Designing a nanobody against a 4Fe-4S ferredoxin-type protein

The target is a 4Fe-4S ferredoxin-type domain-containing protein from Eubacteriales: MKNDFRGNCVYCGHCQPCPSEIDIATVNKYMDIARLTPEHVPPSIKSHYQNLLHRGDECIGCRSCEKRCPFGVPVIENMAEASRVFGMGGNKASAE

The starting nanobody is: QVQLVESGGGSVQAGGSLRLSCAASGSVSDIFTMGWYRQAPGKQRELVAAINTNGHPYYADFVKGRFTISRDNAKNTVYLQMNSLKPEDTAVYYCKALELYPYYHYRVYDYWGQGTQVTVSS

Co-folded model of the target and the binder:
Amino acid sequence: MKNDFRGNCVYCGHCQPCPSEIDIATVNKYMDIARLTPEHVPPSIKSHYQNLLHRGDECIGCRSCEKRCPFGVPVIENMAEASRVFGMGGNKASAE
Amino acid sequence: QVQLVESGGGSVQAGGSLRLSCAASGSVSDIFTMGWYRQAPGKQRELVAAINTNGHPYYADFVKGRFTISRDNAKNTVYLQMNSLKPEDTAVYYCKALELYPYYHYRVYDYWGQGTQVTVSS
């Protein structure tokens, strides 16, 4: 089977546990919303993200979550992008 | 392309110390995470320690209290201070970097160093 499938998160939680205790499903949800309007990420979504106990910038890139995901979600890419869109003050990385 | 250059490996007696360094060079854009993995012969490569751009470190359980990871973002360099070394720490240590590709397709690329041997004699 030729499978480069990169699936979409269905927020099921099978990716847990995360060594950094990131709520991966919730971060993925906020990223899905941000991608709907990449030039104008809603301030409320940035605020919700910033209130998470553990955010995407705490990801260490171990890929254990991706091994557990049955849908091929590119979790590490989502965590890294979230850290640029939401966690870095939102200005430098997301302005583009 | 990102190239990782490791240094600081070698041989020490049990209880000794080594400091590993790994510098990322080349067309470096946005290094999201840097860290160290190790692999002993016949074993799987395992995470030792990692650190993100915000300086948040993670250590594998077997390492806590003995090793310290640090990062110089301006130099794109990661360091691993290894104290109280044990013979079971003997392995090839690989630097890893995750680059966030800054274009539209949000790609994360894994880069690995060539590895540096750490040998701890009893």
């Amino acid at each position: 089977m030729k499978n480069d499938f990169r699936g979409n998160c269905v927020y099921c939680g099978h990716c847990q546990p995360c060594p950094s205790e990131i709520d991966i499903a919730t971060v993925n949800k906020y990223m899905d919303i941000a991608r709907l309007t990449p030039e104008h990420v809603p301030p409320s979504i940035k605020s919700h993200y910033q209130n998470l106990l553990h955010r995407g910038d705490e990801c260490i890139g171990c890929r254990s979550c991706e091994k557990r995901c049955p849908f091929g979600v590119p979790v590490i890419e989502n965590m890294a992008e979230a850290s640029r869109v939401f966690g870095m003050g939102g200005n430098k990385a997301s302005a583009e | 392309q990102v190239q990782l250059v490791e240094s600081g490996g070698g041989s020490v007696q049990a209880g000794g110390s080594l400091r590993l360094s790994c510098a990322a060079s080349g067309s470096v854009s946005d290094i999201f995470t840097m860290g160290w993995y190790r692999q002993a012969p016949g074993k799987q490569r395992e995470l030792v320690a990692a650190i993100n751009t915000n300086g948040h470190p993670y250590y594998a359980d077997f390492v806590k209290g003995r090793f310290t990871i640090s990062r110089d973002n301006a130099k794109n360099t990661v360091y691993l201070q290894m104290n109280s070394l044990k013979p079971e720490d003997t392995a090839v240590y690989y630097c890893k970097a995750l680059e966030l590709y800054p274009y539209y397709h949000y790609r994360v690329y894994d880069y690995w160093g060539q590895g540096t041997q750490v040998t701890v004699s009893s």

The site includes a target loop running from Cys59 to Arg63, nearby Pro19, and helices carrying Asp57, Ile76, Glu77, Ala80 and Arg84. Numbering is sequential along each chain, with no antibody scheme, and every mutation is in the binder. All structures and outcomes here are computed, so experiments might tell a different story. Each step modifies the baseline, the best design so far.

Q: Binder Asp30 and Asp110 form salt bridges with target Arg84 and Arg63, respectively, and binder Ala50 touches target Ile60. What do D30E, A50I and D110Q do?

A: Predicted affinity falls sharply, and the binder cannot be placed reliably. Losing the charge opposite Arg63 is a plausible cause, though any of the three mutations could contribute.

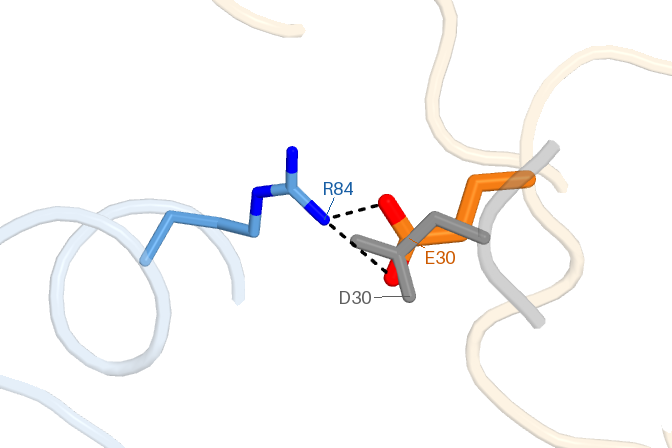
D30E is shown with target Arg84, with the old side chain gray, the new one orange and the target blue. In every panel, a dashed line is a polar contact in that particular model; only those that persist from model to model count as bonds in the text.

Q: Binder Phe32 rests on target Asp57, Cys59 and Ala80, while binder Asn52 hydrogen-bonds to the Asp57 backbone. How do F32N and N52Q fare?

A: They lower predicted affinity and leave the binding geometry uncertain. Asparagine offers less packing surface than a ring, and glutamine may overshoot the backbone bond.

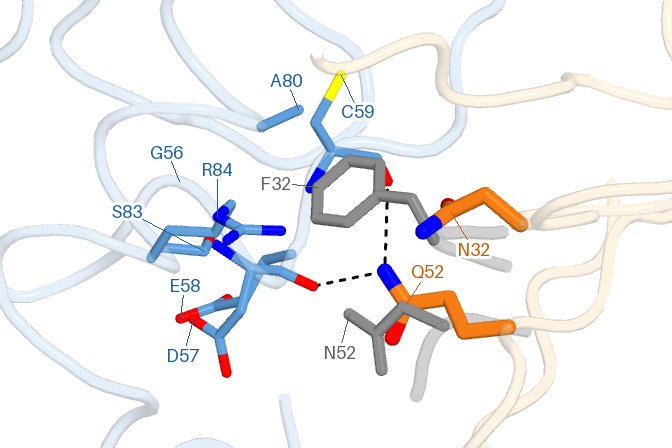
F32N and N52Q appear with target Asp57, Cys59 and Ala80.

Q: Binder Thr33 touches target Ile60, and binder Tyr106 touches target Glu81. What if T33I and Y106R join N52Y, which replaces that same backbone-bonding asparagine?

A: Predicted affinity falls. No dependable structure emerges, but larger side chains at 33 and 52 might crowd the target loop.

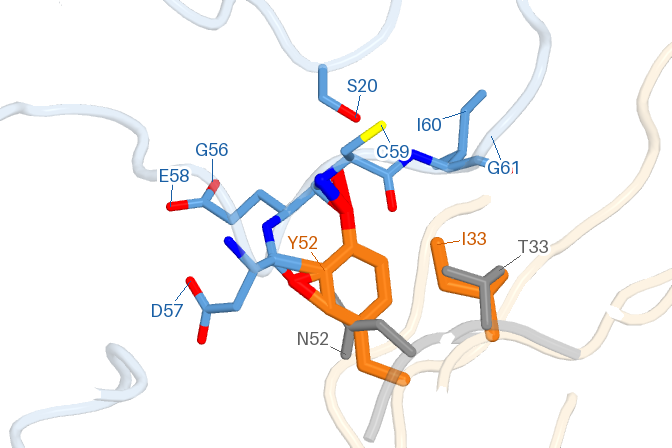
N52Y and T33I appear with target Asp57, Cys59 and Ile60.

Q: D30Q and D110Y replace the aspartates paired with target Arg84 and Arg63. What follows?

A: The fall in predicted affinity is large, and the binder's placement is unclear. Neither neutral replacement can form a salt bridge, which probably matters.

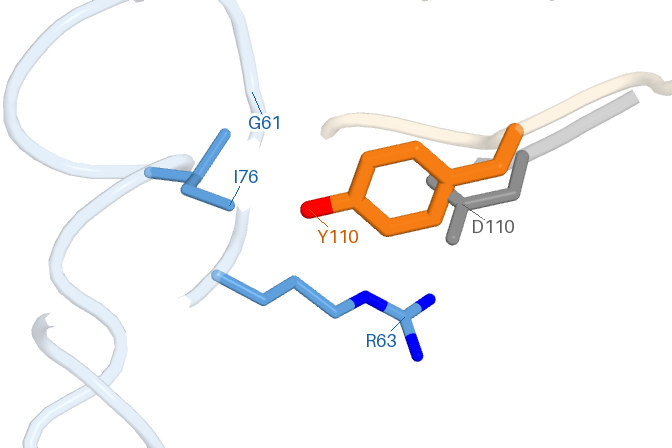
D110Y is shown with target Gly61, Arg63 and Ile76.

Q: F32W enlarges the ring lying on target Asp57, Cys59 and Ala80, and V108Q replaces a valine against target Ile76 and Glu77. What is the effect?

A: Predicted affinity holds about level, so the baseline stays. The binder shifts: its Trp32 hydrogen-bonds to the target Cys59 backbone and its Gln108 to target Arg63 and Glu66, while the salt bridge to target Arg84 disappears. Gains and losses may cancel.

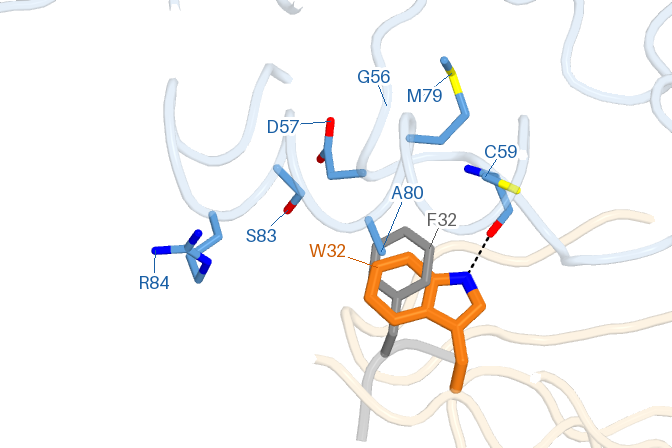
F32W is shown with target Asp57, Cys59 and Ala80.

Q: Binder Tyr58 lies against target Pro19 and Ile60, and binder Arg107 sits near the like-charged target Arg6. What comes of Y58E with R107D?

A: Predicted affinity falls, with no trustworthy arrangement to inspect. Losing the ring's nonpolar packing may outweigh any relief from charge repulsion.

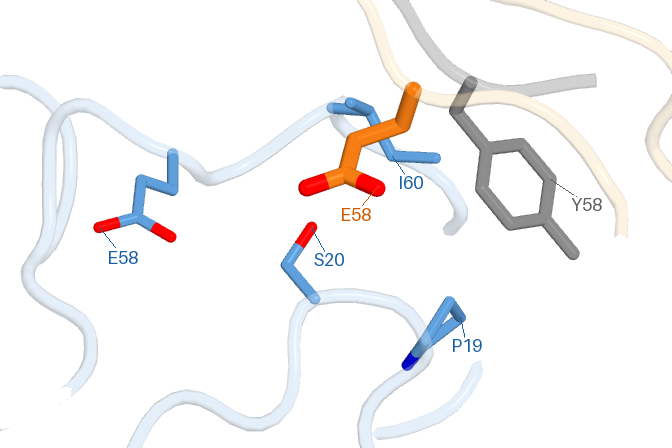
Y58E is shown with target Pro19, Glu58 and Ile60.

Q: Y106F removes a hydroxyl from the ring on target Glu81, and D110N neutralizes the partner of target Arg63. How does the design respond?

A: Its predicted affinity falls, and its contacts cannot be read with confidence. Asparagine is close to aspartate in shape, so the missing charge is a suspect.

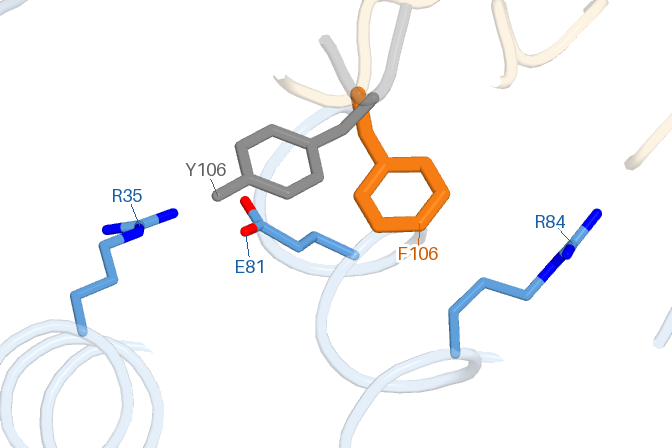
Y106F is shown with target Arg35, Glu81 and Arg84.

Q: T33A trims the residue on target Ile60, and Y103E changes a CDR3 residue with no lasting target contact. What happens?

A: Predicted affinity rises, and both mutations enter the baseline. Binder Ala33 still touches Ile60, binder Asn52 gains a bond to the target Cys59 backbone, and binder Asn54 switches to the backbone of target Asp57. A smaller residue may let the loops settle together, although Y103E could also contribute.

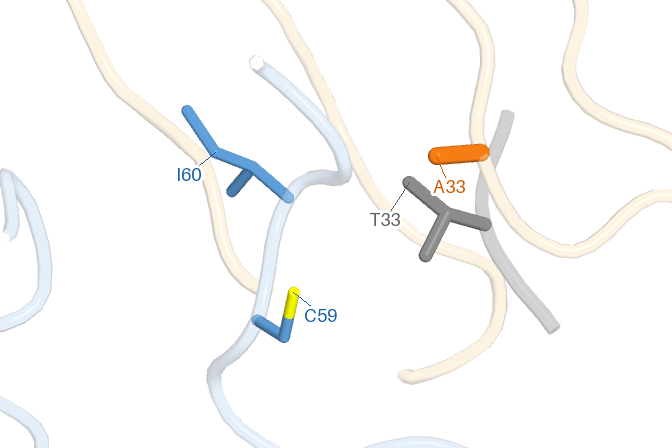
T33A is shown with target Cys59 and Ile60.

Q: Binder Phe32 now touches target Cys59, Ile76 and Ala80, binder Leu98 meets target Gly61, and binder Pro57 has no regular partner. What do F32Y, P57T and L98N bring?

A: They raise predicted affinity, and all three are carried forward. Binder Tyr32 hydrogen-bonds to the backbone of target Gly56 and Cys59, and binder Asn98 to that of Gly61. Exposed backbone seems to suit polar partners, but no mutation is tested alone.

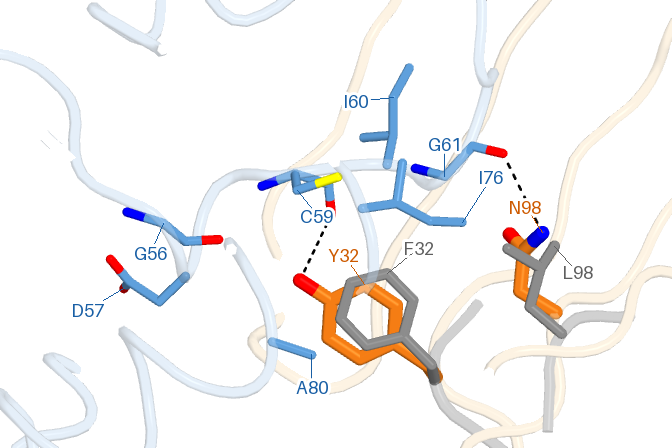
F32Y and L98N appear with target Gly56, Cys59 and Gly61.

Q: Binder Ala33 sits on target Ile60, and binder Asn54 bonds to the target Asp57 backbone. What about A33S with N54R?

A: Predicted affinity hardly moves, and neither is kept. Binder Ser33 bonds to the Ile60 backbone, while binder Arg54 forms a salt bridge with Asp57 and touches target Met88. The cost of stripping water from these polar groups may offset their new bonds.

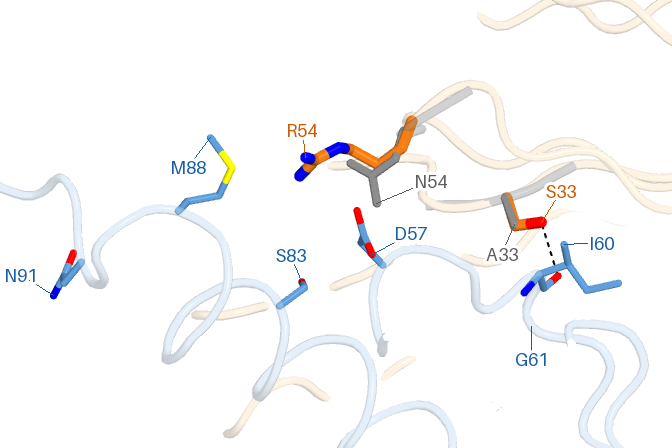
N54R and A33S appear with target Asp57, Ile60 and Met88.

Q: Binder Glu99, in CDR3, makes no sustained contact with the target. What does E99F do?

A: Predicted affinity rises, giving a new baseline. Phe99 makes no sustained contact either. Elsewhere, binder Tyr32 gains target Ile76 but loses its bond to target Gly56, binder Asn54 reaches target Met88, and some CDR3 packing is lost. The contacts do not clearly explain the gain, which may be indirect.

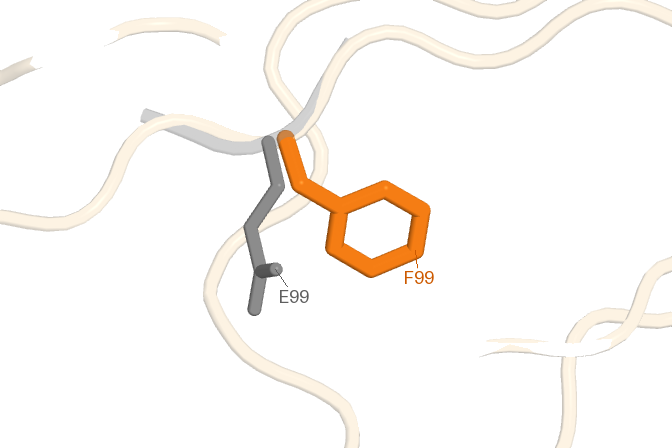
E99F is shown with no target residue near enough to draw.

Q: Binder Tyr58 covers target Pro19 and Ile60, binder Tyr106 now leans on target Arg84, and binder Tyr109 grazes target Arg63. How do Y58K, Y106F and Y109N fare?

A: This step lowers predicted affinity. Binder Lys58 bonds to the Pro19 backbone and touches target Ser20 and Ile60, binder Phe106 adds target Ala80 and Glu81, and binder Asn109 stays peripheral. The new contacts may not repay the loss of the ring at 58.

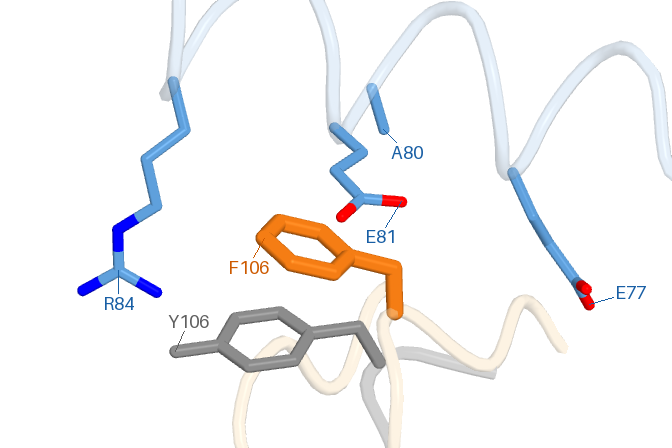
Y106F is shown with target Ala80, Glu81 and Arg84.

Q: Binder Asn54 and Asn98 bond to the backbone of target Asp57 and Gly61, while binder Thr53 lacks a stable contact. What results from T53I, N54R and N98L?

A: Predicted affinity falls. Binder Arg54 pairs with Asp57 and binder Ile53 finds no partner, but binder Leu98 only packs against Gly61, and binder Lys96 loses its own bond there. Leaving that backbone without these bonds is a likely cost.

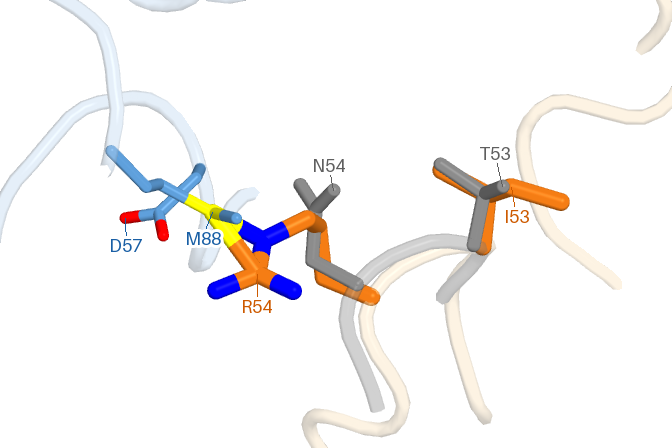
N54R and T53I appear with target Asp57 and Met88.

Q: Binder Tyr109 only brushes target Arg63. What does an acid do there, as Y109E?

A: Predicted affinity falls. The glutamate remains marginal and forms no salt bridge, while binder Leu100 and Tyr106 gain packing on target Ala80. These contacts leave the decline unexplained.

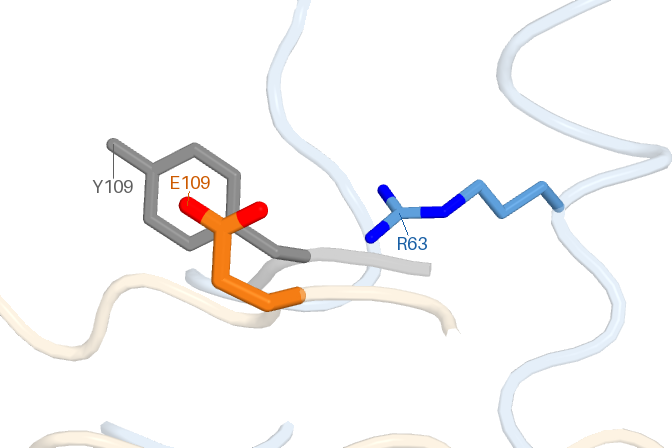
Y109E is shown with target Arg63.

Q: Binder Tyr32 nestles against target Cys59, Ile76 and Ala80. How does Y32W compare?

A: Predicted affinity is essentially unchanged, so tyrosine stays. Tryptophan trades Ile76 for target Asp57 and bonds to the Cys59 backbone, suggesting that either ring fits.

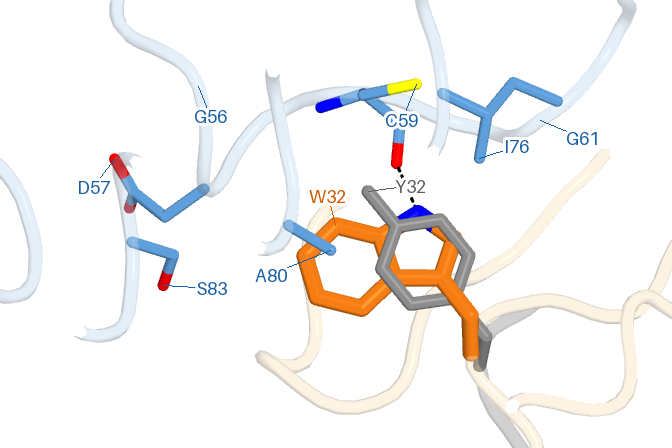
Y32W is shown with target Asp57, Cys59, Ile76 and Ala80.

Q: Binder Asn52 bonds to the backbone of target Asp57 and Cys59, binder Tyr106 touches target Arg84, and binder Asp110 pairs with target Arg63. What do N52S, Y106F and D110Y do?

A: Predicted affinity falls steeply. Binder Ser52 loses the Cys59 bond, binder Phe106 adds target Glu81, and binder Tyr110 offers Arg63 a hydrogen bond in place of a salt bridge. Binder Asp30 regains its bridge to Arg84, apparently too little to compensate.

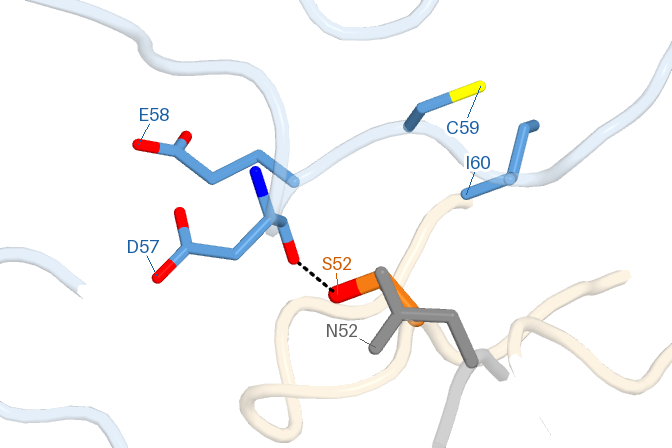
N52S is shown with target Asp57, Glu58 and Cys59.

Q: What does D110Y do alone, replacing the aspartate that pairs with target Arg63?

A: Predicted affinity falls a long way, and the binder has no reliable position. This mutation is enough by itself for a large loss. Since every step that neutralizes position 110 does worse, the salt bridge is the likely reason.

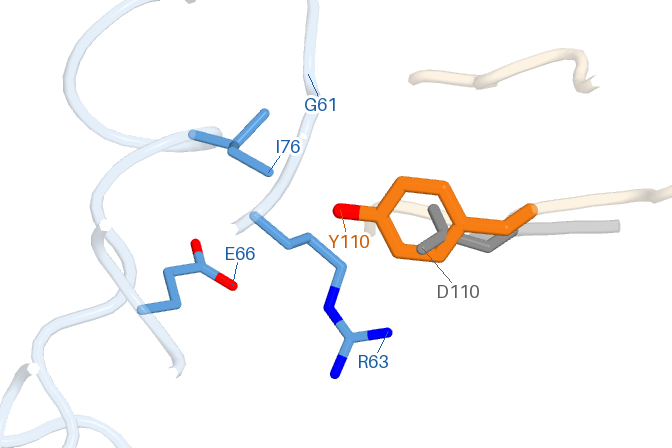
D110Y is shown with target Gly61, Arg63, Glu66 and Ile76.

The best design carries F32Y, T33A, P57T, L98N, E99F and Y103E, with a confidently modelled interface and predicted affinity far above the start: QVQLVESGGGSVQAGGSLRLSCAASGSVSDIYAMGWYRQAPGKQRELVAAINTNGHTYYADFVKGRFTISRDNAKNTVYLQMNSLKPEDTAVYYCKANFLYPEYHYRVYDYWGQGTQVTVSS

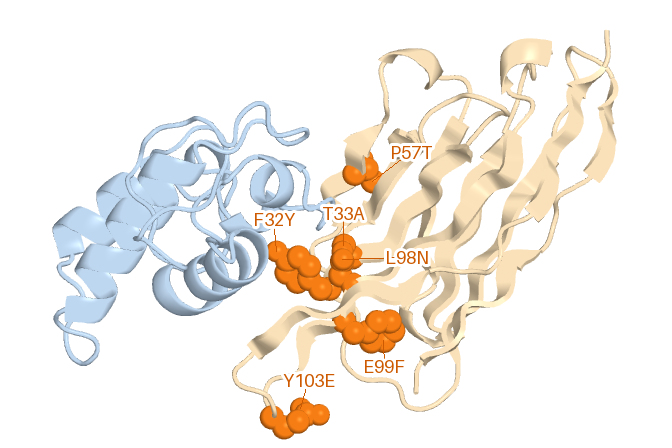
The final complex shows the target in pale blue and the binder in pale orange, with changed side chains as orange spheres.

The predictions most clearly favor aspartate at binder position 110, opposite target Arg63. They also favor an aromatic ring at 32 against target Cys59 and Ala80, a small residue at 33 beside target Ile60, and asparagines at 52 and 98 to bond with the target backbone from Asp57 to Gly61. Binder Tyr58 supplies packing on target Pro19 and Ile60, as binder Val108 does on target Ile76 and Glu77. Most of these preferences come from combined mutations, whereas phenylalanine at 99 helps on its own despite lacking a steady contact.

The predictions argue against neutralizing binder position 110, replacing Asn52 or Tyr58, or putting glutamate at 109. An added hydrogen bond or salt bridge does not reliably raise predicted affinity here, so each needs weighing against what the mutation removes.